Researcher: The target is nucleoside triphosphate pyrophosphatase: MKKIVLASNSEIRRKIASAYCSDIKFTSPQINEELLKDQLGDLAPNELCYELAKAKALSVSDYKDHIILGCDQICLLEDKIYSKPLNSEAACNQLMELSNKTHFLIGSYFFCQNKEVIYKEQVTSEMSMRSLSKQEIEDYIKLDEPYNSCGAYKFEENGYKLFNSVTGTLEAINGLPIEHLLKNLNEHV

The starting minibinder is: VERLGENHYRFEVDGETYEARYEDDTLYFSHDGLEVRIRDPEGARRRVRAFRYLNPAFREALEDLA

Predicted complex (target, then binder):
Amino acid sequence: MKKIVLASNSEIRRKIASAYCSDIKFTSPQINEELLKDQLGDLAPNELCYELAKAKALSVSDYKDHIILGCDQICLLEDKIYSKPLNSEAACNQLMELSNKTHFLIGSYFFCQNKEVIYKEQVTSEMSMRSLSKQEIEDYIKLDEPYNSCGAYKFEENGYKLFNSVTGTLEAINGLPIEHLLKNLNEHV
Amino acid sequence: VERLGENHYRFEVDGETYEARYEDDTLYFSHDGLEVRIRDPEGARRRVRAFRYLNPAFREALEDLA
């Protein structure tokens, strides 16, 4: 297998990567993500996602013998990107807006070696949420406390209960379709 | 895990009963009258196994699922 370093602070992405292969190393991306979002704020949602993932991958200067993987994922309903809610009121508002609608999780993945992009891919998951009462939403938020999850849900914990159907892999929905990505990387490089 | 049919399983987590049924590319995962359909042409059966790795509450209940 190619030598991979995941440039991500995401606990769920690191867990997915470790469950797939214990040889994957981790590092922190060397960017100020919020500043970069502000600088790129006029881009279309999918383009912003690409640029954030690219910046994370290219920010790592160590590991010259490794391929650096940078990731970013957005939660998109129509034209609105949902950021991390950070508190219960905002989480409730996000879930009320997503209720009974289909939103998309768009993940962007960049593989870089020696500061050059050698492969990139964007993966989209379709998320059809049930009609939710406010009480169901409040009960869910108590269970998962999804304050650091865009869209205010943790699909792998209790978040799957909010949906009637989804199209995508659990790994992609949770932000890192690592098996799929590495298969395609091997076919292109 | 209790096998109810060819691709149909029942299991418990913390006293709550769950059912998983695979049909073609789709996992039908249900609890308490609610069902989510998880479609993935590449591996619906692996979806339930991924819950084992990603959700600690399900790890023991799904340990024996092949």
């Amino acid at each position: 297998m190619k030598k991979i370093v995941l440039a991500s602070n995401s606990e769920i992405r690191r867990k997915i990567a470790s469950a797939y292969c214990s040889d994957i190393k981790f590092t922190s991306p060397q960017i100020n993500e919020e500043l970069l979002k502000d600088q790129l704020g006029d881009l279309a949602p999918n383009e912003l996602c690409y640029e954030l993932a690219k910046a994370k991958a290219l920010s790592v200067s160590d590991y010259k013998d490794h391929i650096i993987l940078g990731c970013d994922q957005i939660c998109l309903l129509e034209d609105k990107i949902y950021s991390k809610p950070l508190n219960s009121e905002a989480a409730c508002n996000q879930l009320m807006e997503l209720s009974n609608k289909t939103h998309f999780l768009i993940g962007s993945y960049f593989f870089c070696q020696n500061k050059e992009v050698i492969y990139k891919e964007q993966v989209t998951s379709e998320m059809s949420m049930r009609s939710l009462s406010k009480q169901e939403i409040e009960d869910y938020i108590k269970l998962d406390e999804p304050y650091n999850s865009c869209g205010a849900y943790k699909f792998e914990e209790n978040g799957y209960k909010l949906f009637n159907s989804v199209t995508g892999t659990l790994e992609a929905i949770n932000g890192l379709p690592i098996e799929h990505l590495l298969k395609n990387l091997n076919e292109h490089v | 895990v209790e096998r109810l049919g060819e691709n149909h399983y029942r299991f418990e987590v913390d006293g709550e009963t769950y059912e998983a049924r695979y049909e073609d590319d789709t996992l039908y995962f249900s609890h308490d009258g609610l069902e989510v359909r998880i479609r993935d042409p590449e591996g619906a059966r692996r979806r339930v196994r991924a819950f084992r790795y990603l959700n600690p509450a399900f790890r023991e209940a799904l340990e024996d699922l092949a």

Modeller: All structures and binding outcomes here are computer predictions, not measurements.

Researcher: The first round makes the binder replacements Arg37Met + Arg47Lys + Leu54Ile. Arg37 pairs its backbone with target Asn164 and Val166, Arg47 grazes target Thr169 and Leu170, and Leu54 rests against target Ile16 and Glu156. Is affinity expected to increase?

Modeller: No, a decrease is expected. No reliable bound structure emerges, so the cause is unclear. The starting design remains the parent, the best so far, on which new replacements are made.

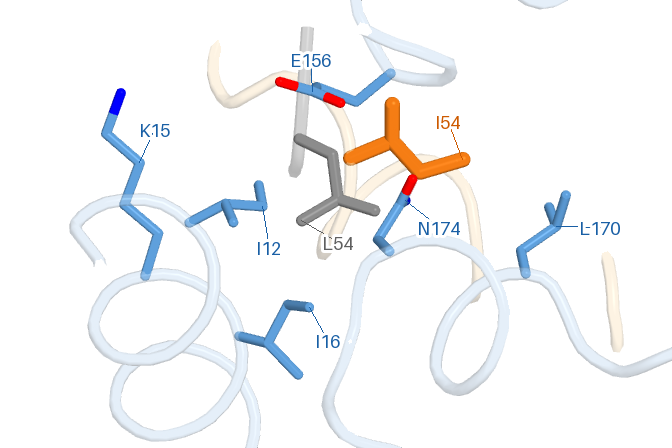
Leu54Ile, with the old side chain gray, the new one orange, and target residues including Ile16 and Glu156 blue. Throughout, dashed lines are the polar contacts of just the one model drawn; some don't hold up in repeat predictions, and the text doesn't count them.

Researcher: Binder Phe29, on a strand, and Phe58, on the helix, both touch target Tyr160. True or false: Phe29Val + Phe58Tyr weakens binding.

Modeller: True, it is predicted to weaken, and the binder's placement is uncertain. Removing one ring or adding a hydroxyl to the other may disturb the packing around target Tyr160.

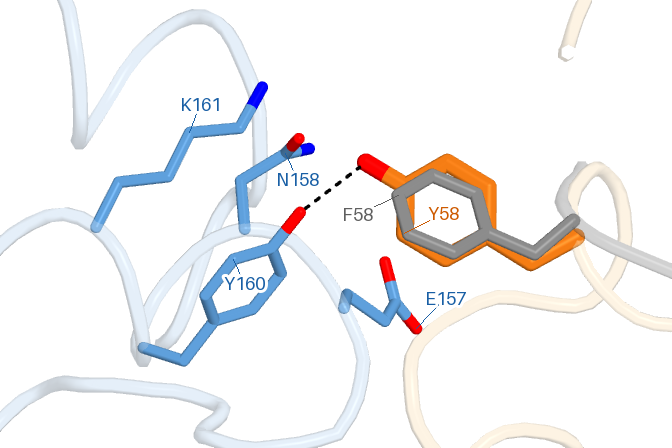
Phe58Tyr beside target Tyr160 and Lys161.

Researcher: Would Phe29Tyr + Arg37Phe + Ile38Leu disrupt binding? Phe29 meets target Tyr160, Arg37 pairs with the target's strand, and Ile38 lies against target Phe155 and Val166.

Modeller: Yes, severe disruption is predicted. There is no trustworthy structure to inspect, and none of the three can be singled out.

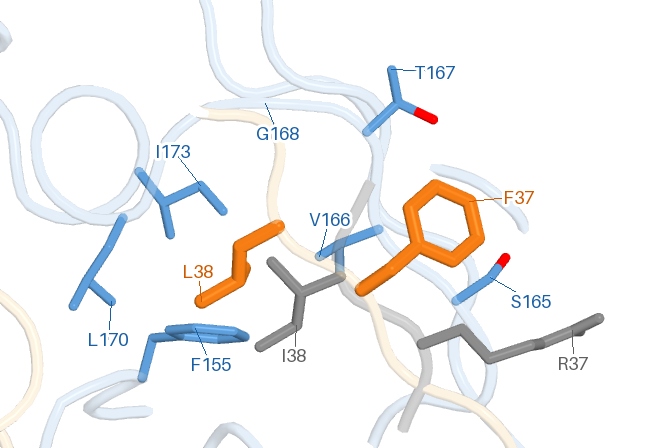
Ile38Leu and Arg37Phe near target Phe155, Ser165 and Val166.

Researcher: What would you expect from Phe29Thr + Asp40Ile? Phe29 leans on target Tyr160, while Asp40, in a loop, brushes target Gly168 and Thr169.

Modeller: Probably much weaker binding, with no dependable placement. Every replacement of binder Phe29 so far accompanies a loss, hinting that its ring matters, though it never changes alone.

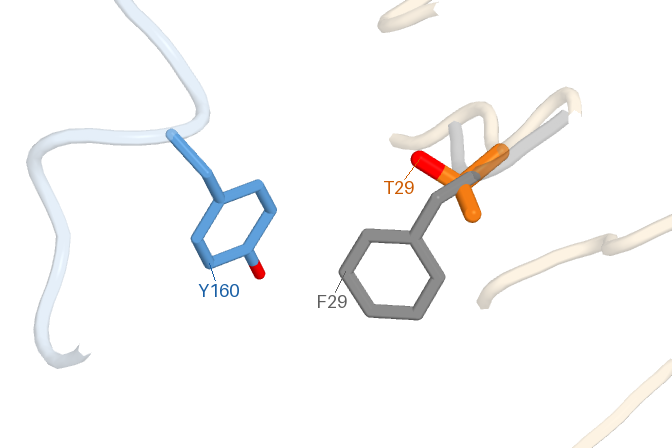
Phe29Thr beside target Tyr160.

Researcher: What's the likely effect of Phe11Tyr + Ala50Ser? Strand residue Phe11 has no lasting target contact, and loop residue Ala50 touches target Leu170.

Modeller: A gain in binding is predicted, making this the parent. Ser50 meets target Ile16 and hydrogen-bonds to target Glu171, while binder Ile38 gains contact with target Leu170. A small hydroxyl plausibly suits the nearby carboxylate, although Tyr11, still off the interface, could contribute indirectly.

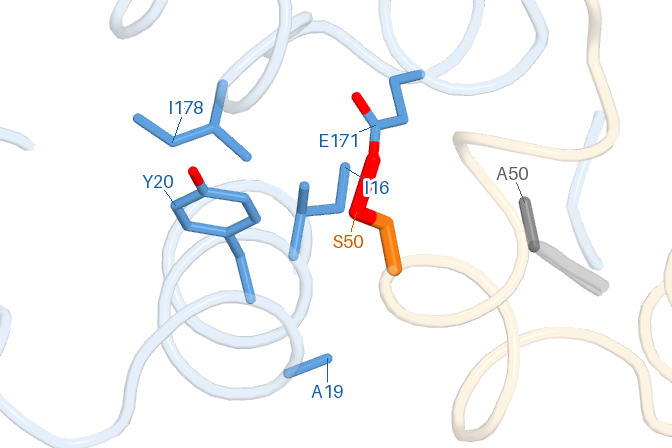
Ala50Ser near target Ile16 and Glu171, with the old binder laid onto the new pose.

Researcher: Is Tyr53Trp + Phe58Met expected to increase affinity? Loop residue Tyr53 touches target Ala19, and Phe58 touches target Tyr160.

Modeller: Yes, an increase is expected, and both carry forward. Trp53 nestles among target Ile12, Lys15, Ile16, Glu156, Leu170, Glu171 and Asn174. Met58 keeps target Tyr160 and adds Leu170. The larger indole probably fills this partly hydrophobic site better, but the two replacements share the credit.

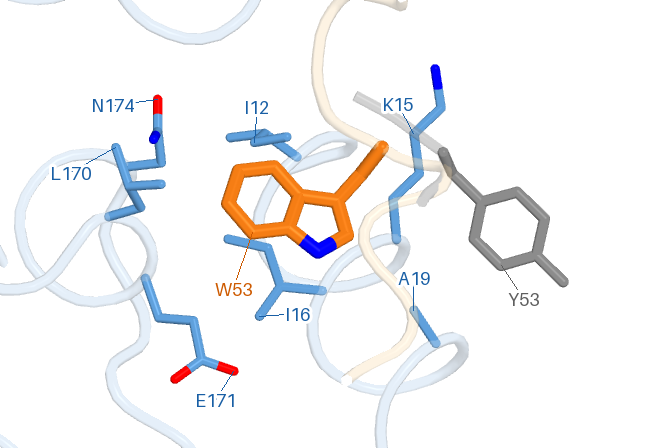
Tyr53Trp among target Ile12, Lys15, Ile16, Leu170 and Asn174.

Researcher: True or false: Arg37Ser + Arg49Lys + Arg52Tyr makes a weaker binder. Arg37 pairs with the target's strand and touches its Ser165, Arg49 has no stable contact, and Arg52 hydrogen-bonds to target Ser18's backbone.

Modeller: True, it is predicted to be much weaker. Ser37 keeps the pairing, Tyr52 bonds to target Ala19's backbone instead, and Lys49 stays free. Binder Asn55 loses a hydrogen bond to target Glu156, but these shifts hardly explain so large a drop.

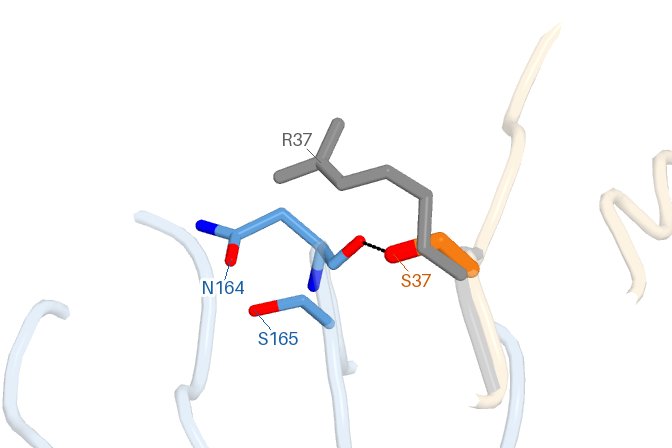
Arg37Ser beside target Asn164 and Ser165.

Researcher: Would Ile38Val + Arg39Lys disrupt binding? Ile38 contacts target Phe155, Val166 and Leu170, and Arg39 pairs its backbone with target Val166 and Gly168.

Modeller: Yes, badly, according to the prediction. Lys39 preserves the pairing, but Val38 no longer reaches target Phe155. Being one carbon shorter, it may leave a gap in the hydrophobic packing.

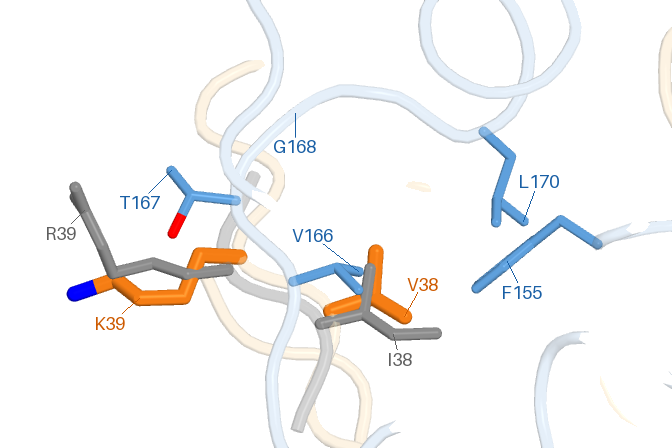
Arg39Lys and Ile38Val near target Phe155, Val166 and Gly168.

Researcher: Binder Tyr18 skims target Tyr160, and Val36, on the pairing strand, sits against target Phe163. What should Tyr18His + Val36Arg do, if anything?

Modeller: I expect it to weaken binding greatly. The bound arrangement is uncertain, but a long, charged arginine may fit poorly where valine meets an aromatic ring.

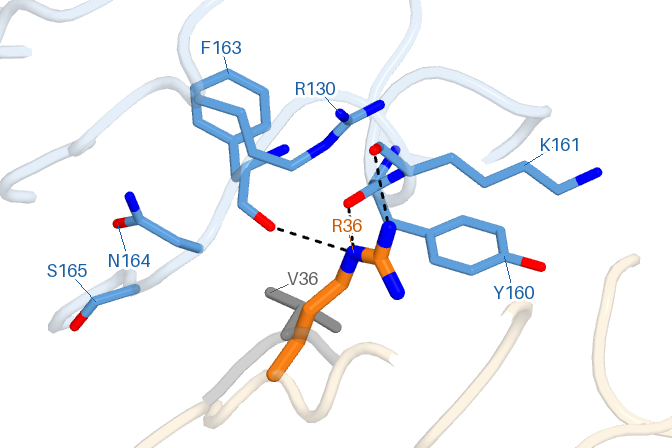
Val36Arg near target Arg130, Tyr160 and Phe163.

Researcher: What's the likely effect of Arg37Asp + Asn55Lys? Arg37 pairs with the target's strand, and loop residue Asn55 hydrogen-bonds to the backbone of target Glu156 and Glu157.

Modeller: A large predicted loss. Asp37 retains the pairing, whereas Lys55 loses its hydrogen bonds and touches only target Tyr160. Lysine probably cannot reproduce the short amide's fit to that backbone.

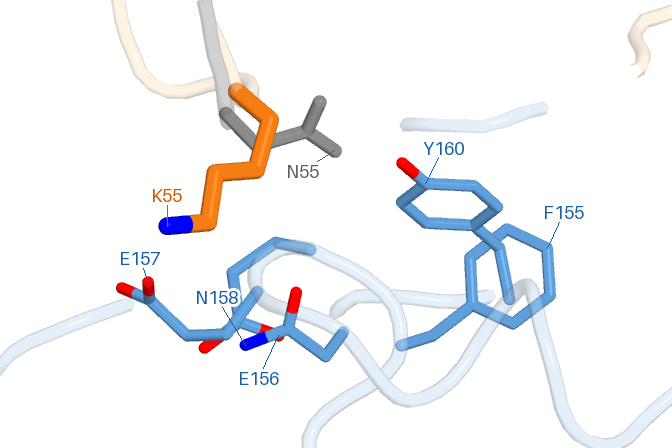
Asn55Lys near target Glu156, Glu157 and Tyr160.

Researcher: Is Val36Tyr + Arg46Leu expected to raise affinity? Val36 touches target Phe163, and loop residue Arg46 forms a salt bridge with target Glu179.

Modeller: No, a steep decrease is expected, without a credible bound structure. Tyrosine may be too bulky there. Leucine also cannot form the salt bridge, and this round cannot separate the two.

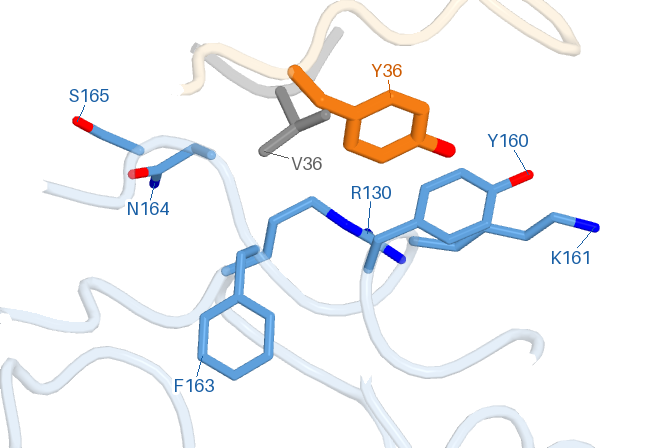
Val36Tyr near target Tyr160 and Phe163.

Researcher: True or false: Val36Ile + Glu60Gln weakens binding. Val36 meets target Phe163, while Glu60, on the helix, has no persistent contact.

Modeller: True, predicted binding falls sharply. Gln60 stays clear, but Ile36 now touches target Phe155, Tyr160 and Val166, and binder Ile38 loses target Phe155. Even one extra carbon may crowd out that neighbour.

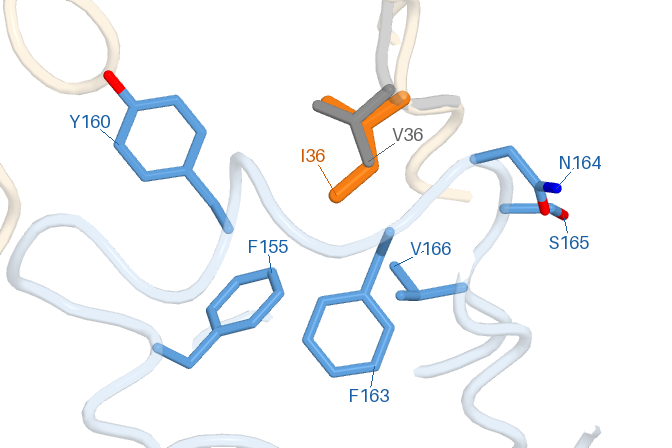
Val36Ile among target Phe155, Tyr160, Phe163 and Val166.

Researcher: Would Glu42Pro + Arg46Lys + Arg52Asn disrupt binding? These loop residues bond to target His180, Glu179 and the Ser18 backbone, respectively.

Modeller: Yes, modelled binding declines. All three bonds disappear, and binder Asp40 loses contact with target Thr169. Proline may restrict the loop unfavorably, though its share of the loss is unknown.

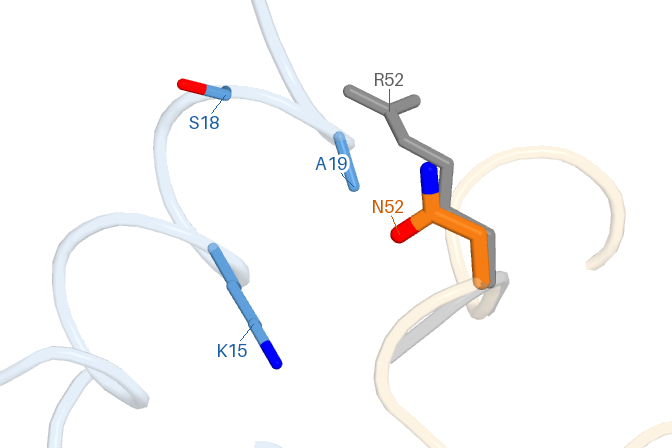
Arg52Asn near target Lys15, Ser18 and Ala19.

Researcher: What would you expect of Leu34Ala + Glu42Gln + Arg46Leu? Strand residue Leu34 rests on target Arg130, while Glu42 and Arg46 bond to target His180 and Glu179.

Modeller: Probably nothing: predicted binding is about the same, and the parent stays. All three interactions vanish, so they appear dispensable. That casts more suspicion on binder Tyr36 and Pro42 in the earlier rounds.

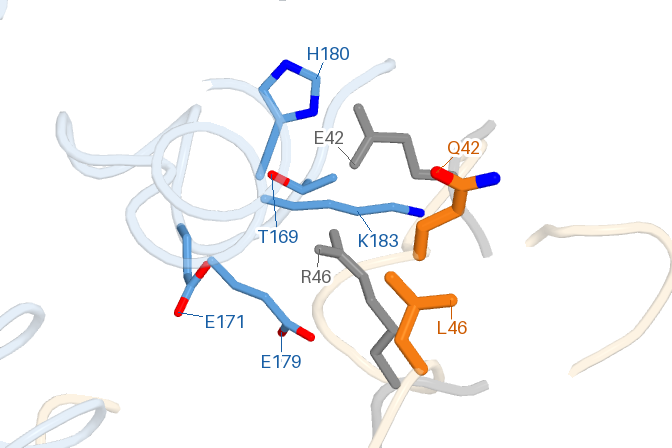
Arg46Leu and Glu42Gln near target Thr169, Glu179 and His180.

Researcher: What's the likely effect of Phe29Val + Val36Ile? The old residues touch target Tyr160 and Phe163, respectively.

Modeller: A heavy loss is predicted. Val29 falls short of the target, and Ile36 again reaches target Phe155 as binder Ile38 loses it. The repetition supports the crowding explanation.

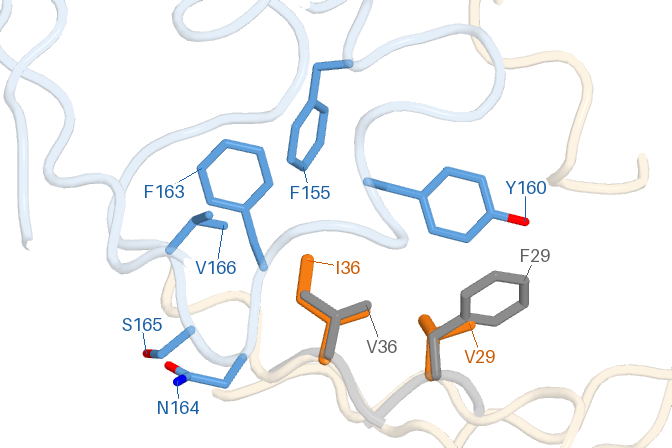
Val36Ile and Phe29Val near target Phe155, Tyr160 and Phe163.

Researcher: Is Arg46Lys + Phe51Ile + Asp64Leu expected to increase affinity? Arg46 bridges to target Glu179, while loop residue Phe51 and helix residue Asp64 have no lasting contact in the parent.

Modeller: Yes, an increase is expected, and this becomes the parent. None of the new residues holds onto the target, so their contacts don't explain it. Binder Pro41 and Ala44 now touch target Gly168 and Leu170, respectively, perhaps because the loop settles differently.

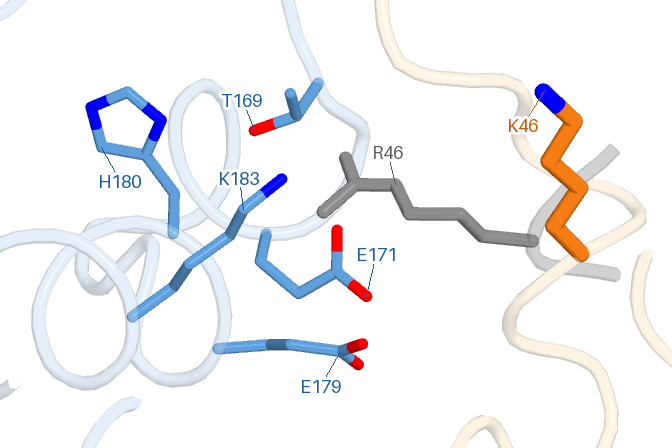
Arg46Lys near target Glu171, Glu179 and His180.

Researcher: True or false: Arg37Glu + Arg52Gln makes a weaker binder. Arg37 pairs with target Asn164 and Val166, and Arg52 bonds to target Ser18.

Modeller: False; predicted binding barely shifts, and the parent is kept. Glu37 maintains the pairing despite its reversed charge, presumably because those bonds use the backbone. Gln52 merely grazes target Ala19, so the bond to target Ser18 seems unnecessary.

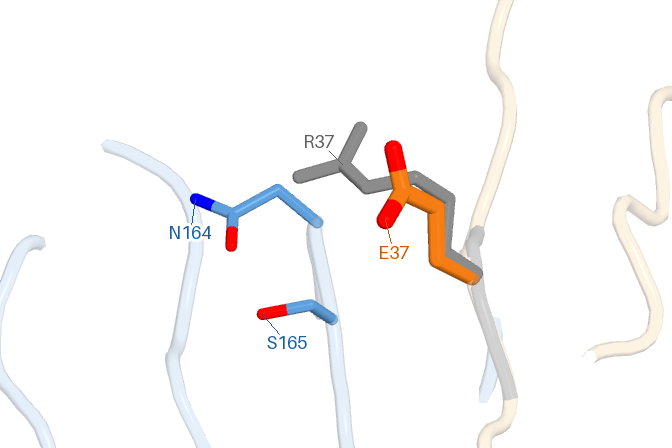
Arg37Glu beside target Asn164 and Ser165.

Researcher: Would Arg39Tyr + Asp40Tyr disrupt binding? Arg39 pairs with target Val166 and Gly168. Asp40 hydrogen-bonds to target Leu170's backbone, close to the like charge of target Glu171.

Modeller: Yes, major disruption is predicted. The hydrogen bonds to target Gly168 and Leu170 are lost. Two bulky rings may distort the end of the binder's strand, outweighing any relief from charge repulsion.

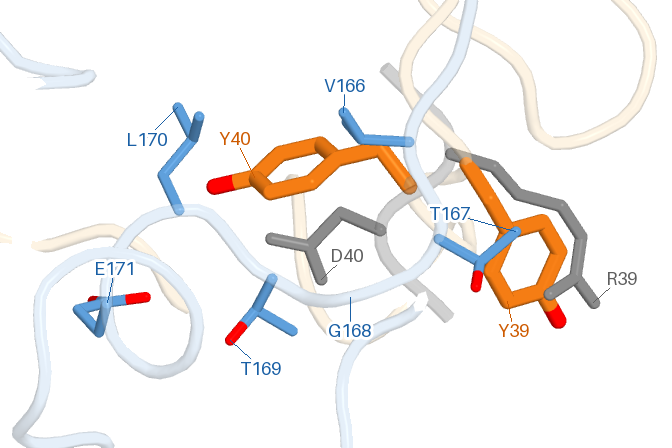
Asp40Tyr and Arg39Tyr along target Val166, Gly168, Thr169 and Leu170.

Researcher: Which design is best overall?

Modeller: The one carrying Phe11Tyr + Arg46Lys + Ala50Ser + Phe51Ile + Tyr53Trp + Phe58Met + Asp64Leu. It is predicted to bind far better than the start, with a confidently modelled interface. Its sequence is: VERLGENHYRYEVDGETYEARYEDDTLYFSHDGLEVRIRDPEGARKRVRSIRWLNPAMREALELLA

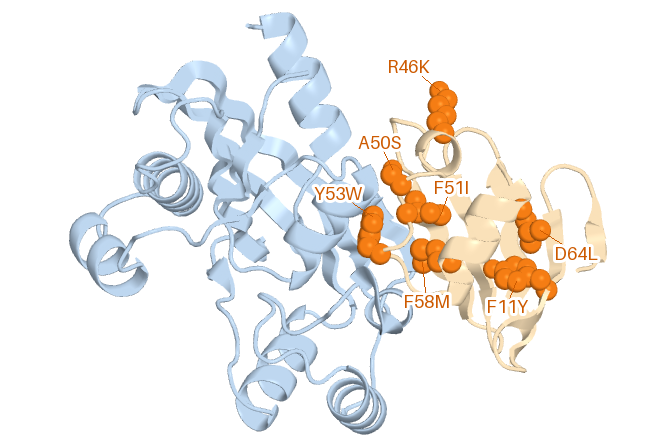
The final complex, with the target pale blue, the binder pale orange, and side chains that differ from the start as orange spheres.

Researcher: What does this target want from a binder?

Modeller: The predictions favor a strand that pairs with target Asn164, Val166 and Gly168 through the backbone of binder positions 37 and 39. Alongside it, they favor closely sized hydrophobic side chains: binder Val36 against target Phe163, Ile38 against target Phe155, and Phe29 and Met58 against target Tyr160. In the binder's loop, they favor a large aromatic at 53, between target Ile16 and Leu170, and short polar residues at 40 and 55 that bond to the target's backbone. Serine at 50 also accompanies a gain.

They disfavor enlarging binder Val36, shortening Ile38, replacing Phe29, putting lysine at 55, or placing rings at 39 and 40. The charge at 37 and the side-chain contacts at 34, 42, 46 and 52 look less important, though proline at 42 is suspect. Since replacements always come in groups, each preference remains an inference.